Client: A methionine sits in the middle of this site, just past the Cys-Gly-Pro-Cys motif of a thioredoxin domain-containing protein from Mucorales. The target sequence is: MNSLRISAKALPLRSLTARSFHTTQPWMKTVEISGKEFEKAVLQAEHPVFVDFYAEWCGPCKMLAPVLSKAVDAHPELTLYKVNVDDNMEISQKYNIASLPTVTAFHNGKVVDQFVGMINKAQIQTFVDAHAKRAD

My first baseline is this 65-residue minibinder: GLSLKDKLLIIEKEFAEEEFKKRNIPEQIKKDFLMSIEFIKQLDDDEIPDMIETFEWFKELILKQ

Consultant: Its second and third helices, and the loop between them, face the site. All structures and binding effects here are computed predictions, not measurements.

Client: Binder loop residue Leu43 rests against target Lys121. True or false: L43Y changes binding very little.

Consultant: False; predicted binding deteriorates sharply. The mutant has no reliable placement on the target, perhaps because the ring fits poorly where leucine sits.

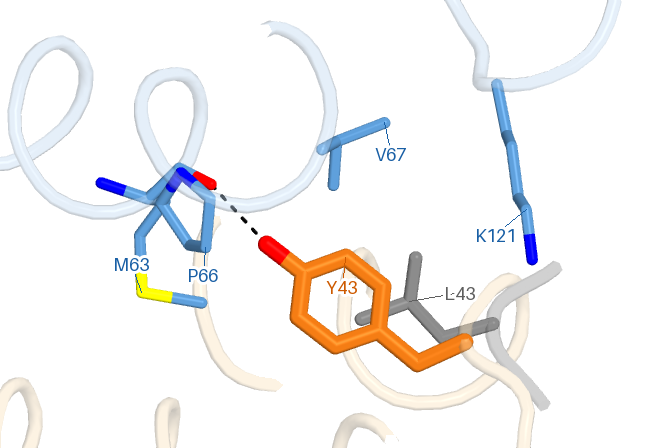
L43Y near target Val67 and Lys121, with the old side chain gray, the new one orange and target residues blue. In every panel, a dashed line is a polar contact in that particular model; the description keeps to bonds found in a majority of the models.

Client: In binder helix 3, Glu47 forms salt bridges with target Lys70 and Lys121, and Met51 touches target Met63. Is binding lost with E47D plus M51K?

Consultant: Yes, modelled binding declines steeply, leaving no dependable complex. A shorter acid may miss the lysines, or the added lysine may repel them.

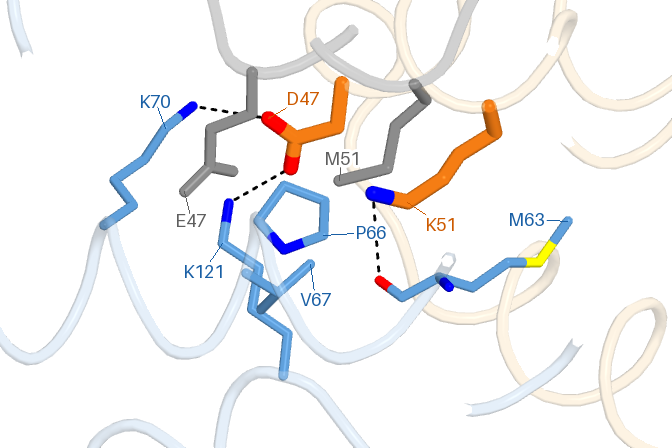
E47D and M51K near target Met63, Lys70 and Lys121.

Client: Gln42, in binder helix 2, touches target Asn120 and hydrogen-bonds to the Lys121 backbone. What does Q42E do to affinity?

Consultant: Nothing meaningful; predicted affinity holds steady. Glutamate only grazes those residues, though attraction to the lysine may compensate. The baseline stays.

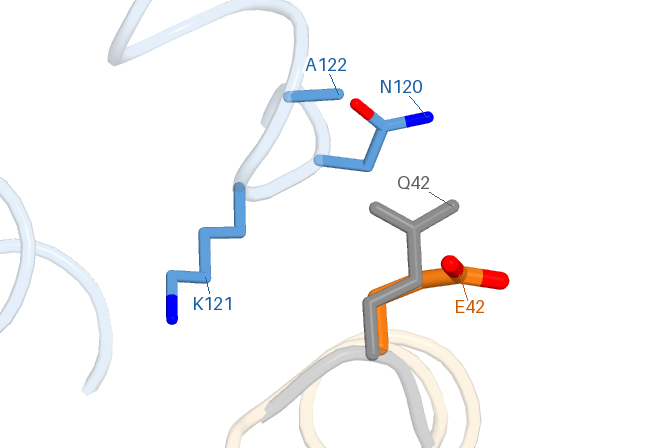
Q42E beside target Asn120, Lys121 and Ala122.

Client: Binder loop residue Asp44 pairs with target Lys121, while Asp50 in helix 3 has no lasting contact. Rate D44W with D50N: helps, hurts, or neutral?

Consultant: Hurts badly, by prediction. No convincing pose emerges, possibly because two negative charges disappear from a surface facing lysines.

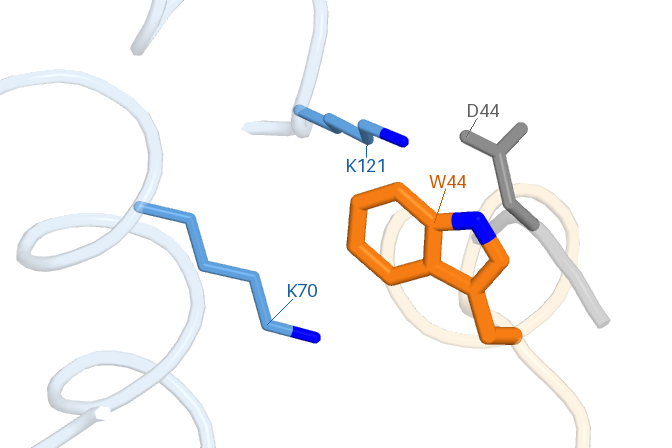
D44W near target Lys70 and Lys121.

Client: Back to binder Leu43, against target Lys121. Explain what L43S does to binding.

Consultant: It greatly impairs computed binding, and the placement becomes uncertain. Since tyrosine also fares poorly, the position seems to need a medium-sized hydrophobic side chain.

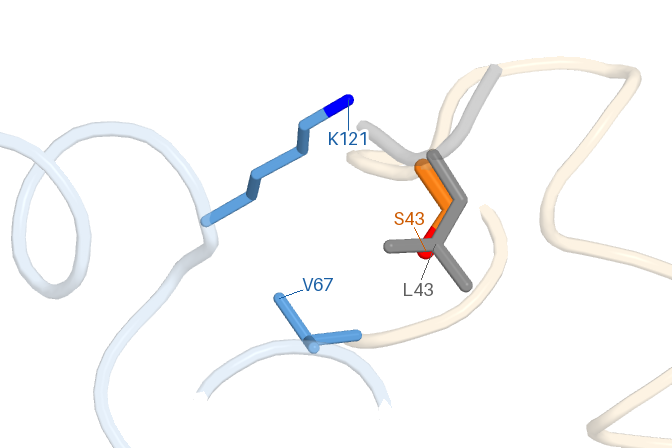
L43S laid onto the baseline pose, near target Val67 and Lys121.

Client: Binder Asp32, in helix 2, touches target Pro60; binder Leu63, in helix 3, has no regular partner. I need something at least as good as the baseline. Does D32K with L63S qualify?

Consultant: No, it is predicted to fall far short, with no settled pose. Either the charge reversal or a destabilized helix could be responsible.

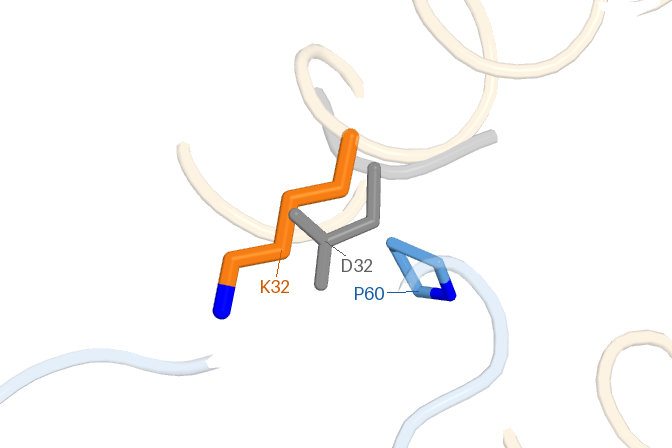
D32K beside target Pro60.

Client: Binder Met35, in helix 2, brushes target Pro60 and Met118; Thr54, in helix 3, meets target Lys62 and Met63. True or false: M35W with T54Y makes little difference.

Consultant: False; modelled binding deteriorates greatly. Tryptophan lies against target Met118 and Ile119, and tyrosine keeps threonine's partners. The binder shifts, its Asp44 gaining a bridge to target Lys70 and its Phe58 leaving target Gly59. The added bulk may unseat it.

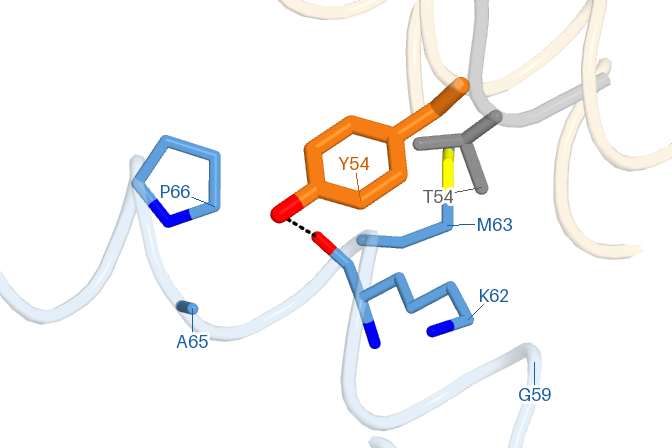
T54Y among target Lys62, Met63 and Pro66.

Client: Binder Phe55, like Thr54, touches target Met63. Is binding lost with T54Y plus F55I?

Consultant: Yes, expected binding drops heavily. Tyrosine additionally reaches target Gly59, but isoleucine holds no contact. In the shifted pose, binder Met35 and Ile40 meet target Met118 and Met63 respectively, while binder Asp46 loses its bridge to target Lys70. Both T54Y mutants shift, which casts suspicion on tyrosine without isolating it.

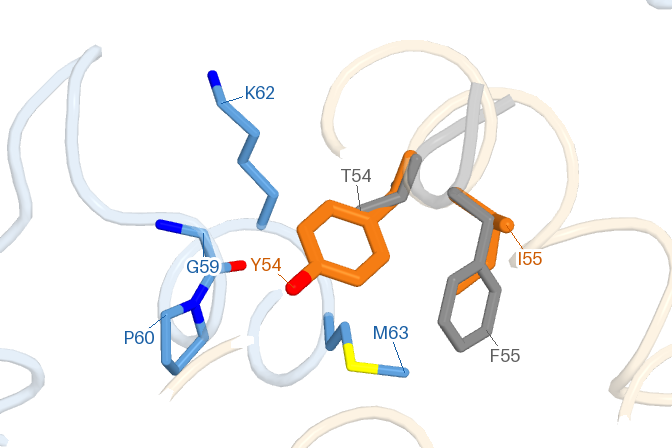
T54Y and F55I near target Gly59, Lys62 and Met63, with the old binder laid onto the new pose.

Client: Binder Phe39, in helix 2, nestles among target Met63, Val67, Met118, Asn120 and Ile124. What does F39M do to affinity, together with L63V off the interface?

Consultant: Predicted affinity falls a long way. Methionine misses target Met63 and Ile124, and binder Leu43 leaves target Lys121, although binder Met35 gains target Met118 and Asp44 bridges to target Lys70. The ring probably fills this hollow better, but valine could also weaken helix 3.

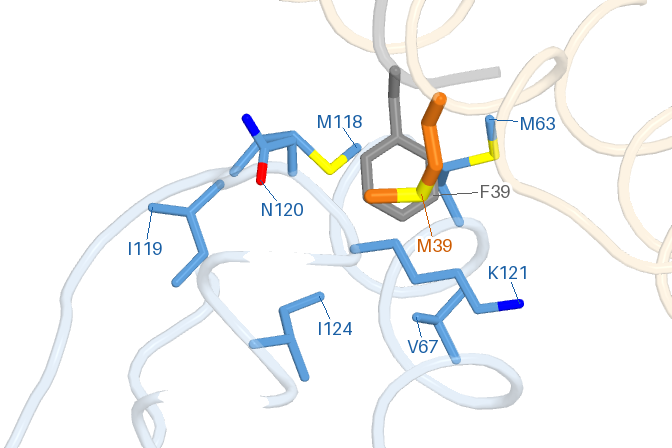
F39M among target Met63, Val67, Met118 and Ile124.

Client: Rate D32S alone, where the binder's aspartate meets target Pro60.

Consultant: It hurts modelled binding severely. Serine still touches that proline, and binder Met35 gains target Met118, so the contacts don't explain it. The lost charge may matter.

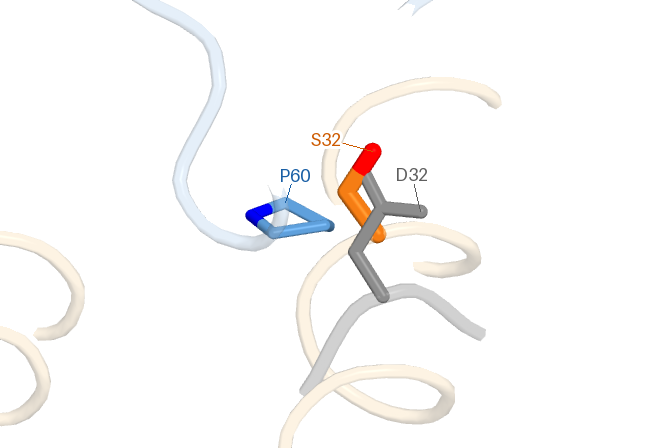
D32S beside target Pro60.

Client: Binder Phe39 occupies that hollow, and Glu47 bridges target Lys70 and Lys121. Explain what F39L with E47L does.

Consultant: It strongly impairs predicted binding, and no trustworthy arrangement remains. Leucine is smaller than phenylalanine and cannot form salt bridges, so both changes may contribute.

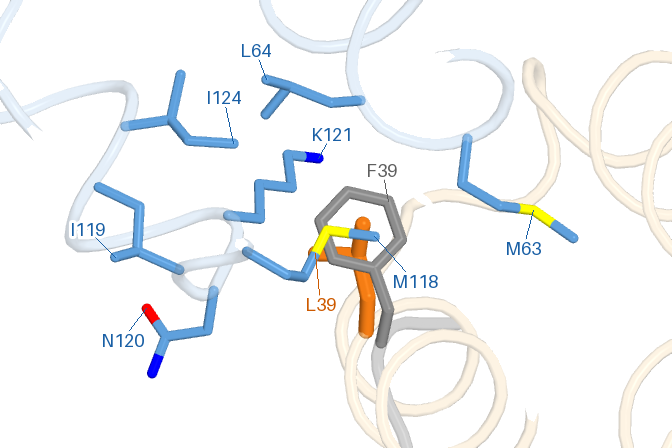
F39L laid onto the baseline pose, among target Met63, Met118 and Ile124.

Client: Binder Phe58, in helix 3, lies against target Gly59 and Pro60. Does F58Y at least match the baseline?

Consultant: Yes, and it surpasses it in predicted binding, becoming the new baseline. Tyrosine keeps only the Gly59 contact. Elsewhere, binder Met35 meets target Met118, Asp44 bridges to target Lys70, and Asp50 reaches target Pro66. The hydroxyl may suit this edge of the site, and the gain may come through those other contacts.

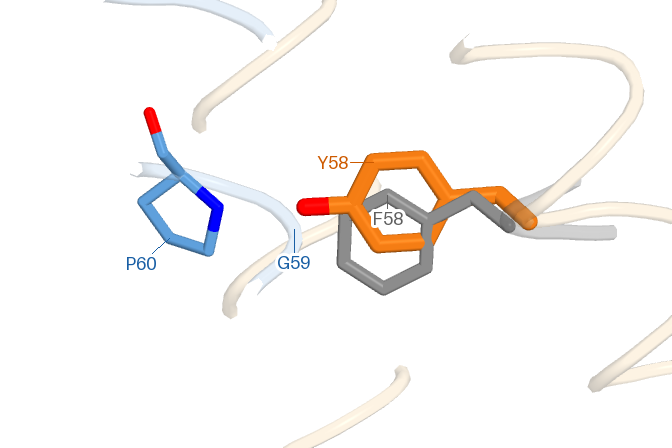
F58Y beside target Gly59 and Pro60.

Client: Binder Glu47 lies along target Lys70 and Lys121, forming salt bridges with both. True or false: E47R changes binding very little.

Consultant: False; computed binding deteriorates drastically, without a credible pose. Arginine likely turns attraction to the lysines into repulsion.

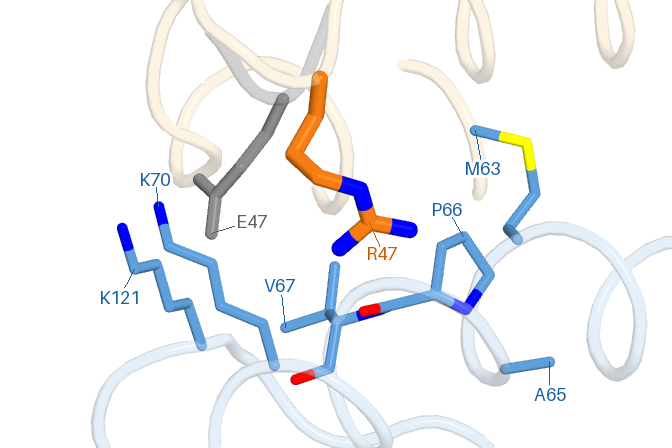
E47R laid onto the baseline pose, near target Lys70 and Lys121.

Client: Binder Asp32 touches target Pro60, and binder Trp57, in helix 3, meets the target's own Trp57, Gly59 and Lys62. Is binding lost with D32W plus W57L?

Consultant: Yes, predicted binding declines sharply. The new tryptophan contacts target Trp57, Cys58 and Pro60, but leucine retains only Lys62. Binder Thr54 gains target Gly59, while Glu47 and Asp50 lose their packing against target Lys70 and Pro66 respectively. Removing either the acid or the original ring could be costly.

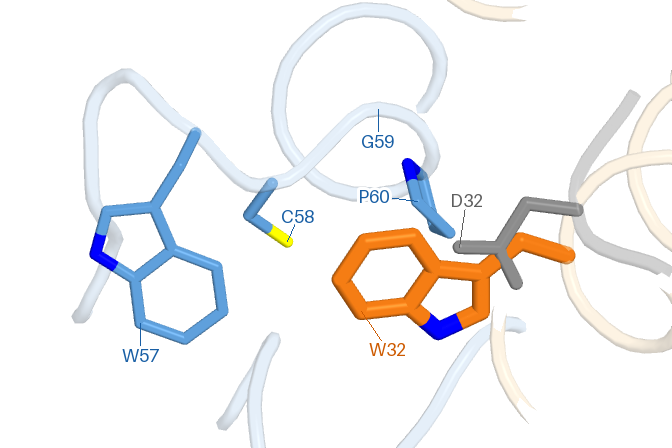
D32W near target Trp57, Cys58 and Pro60.

Client: What do F39K and E47K together do to affinity, replacing the binder's ring in the hollow and its acid between the lysines?

Consultant: They lower expected affinity greatly, leaving the pose unresolved. One lysine would presumably bury a charge, and the other would face like charges.

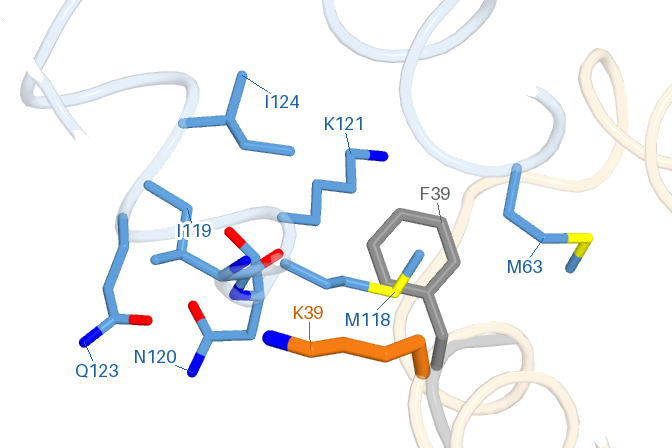
F39K laid onto the baseline pose, among target Met63, Met118 and Ile124.

Client: In this baseline, binder Gln42 touches target Asn120, and Met51 touches target Met63 and Pro66. Rate Q42E with M51H.

Consultant: The pair helps predicted binding, and both changes join F58Y in the baseline. Histidine keeps methionine's partners, and glutamate keeps target Asn120 while adding a hydrogen bond to the Lys121 backbone. Binder Asp44 loses its bridge to target Lys70. Histidine may fit this spot better, since Q42E alone is neutral, but that comparison uses the earlier baseline.

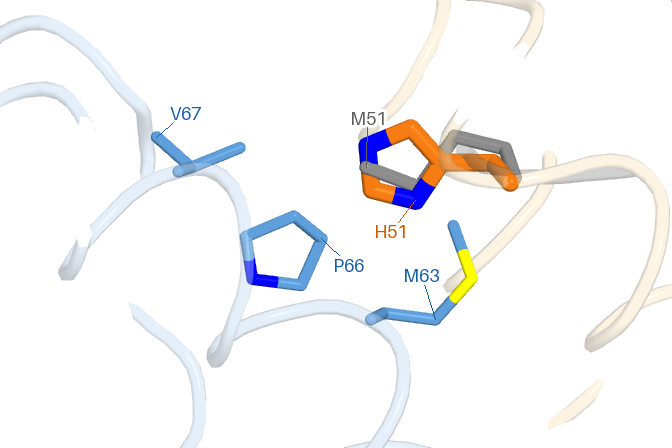
M51H near target Met63, Pro66 and Val67.

Client: Binder Glu42 now holds that backbone bond, and Asp32 still meets target Pro60. Explain what D32M with E42Y does.

Consultant: It impairs modelled binding severely, with no reliable complex. Losing two acids, or crowding out the hydrogen bond, might account for it.

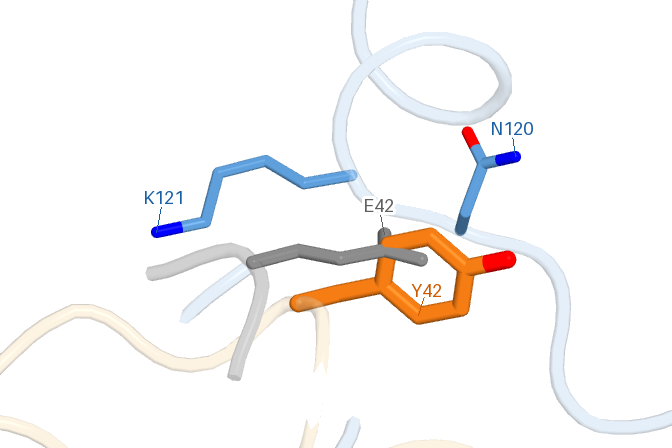
E42Y beside target Asn120 and Lys121.

Client: Which design comes out best overall?

Consultant: The one carrying Q42E, M51H and F58Y, which has a confidently modelled interface and is predicted to bind far better than the start: GLSLKDKLLIIEKEFAEEEFKKRNIPEQIKKDFLMSIEFIKELDDDEIPDHIETFEWYKELILKQ

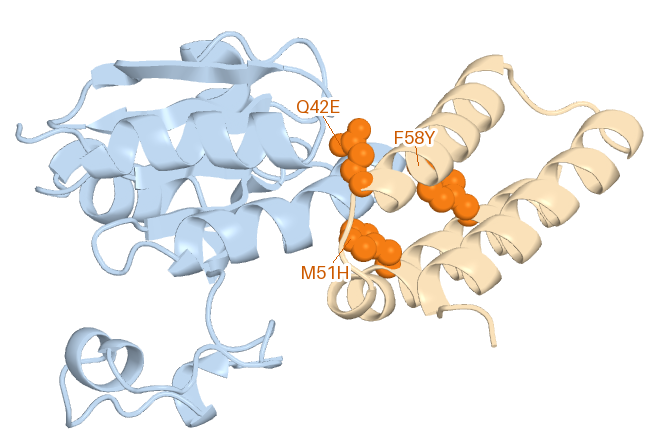
The final complex, with the target pale blue, the binder pale orange and side chains that differ from the start as orange spheres.

Client: So what does this target want from a binder?

Consultant: The predictions favor a hydrophobic center bordered by acids. Binder Phe39 fills the hollow between target Met63, Val67, Met118 and Ile124, with Leu43 alongside. Binder Ser36, His51, Thr54 and Phe55 surround target Met63, while the binder's aromatic Trp57 and Tyr58 cover the area around target Gly59.

They also favor binder Glu47 between target Lys70 and Lys121, with Asp44 and Glu42 nearby, and Asp32 beside target Pro60. The clearest things to avoid, each seen as a single change, are arginine at binder position 47, tyrosine or serine at 43, and serine at 32. Replacing binder Phe39 or Trp57, or enlarging Thr54, also looks unfavorable, though that evidence comes only from paired changes.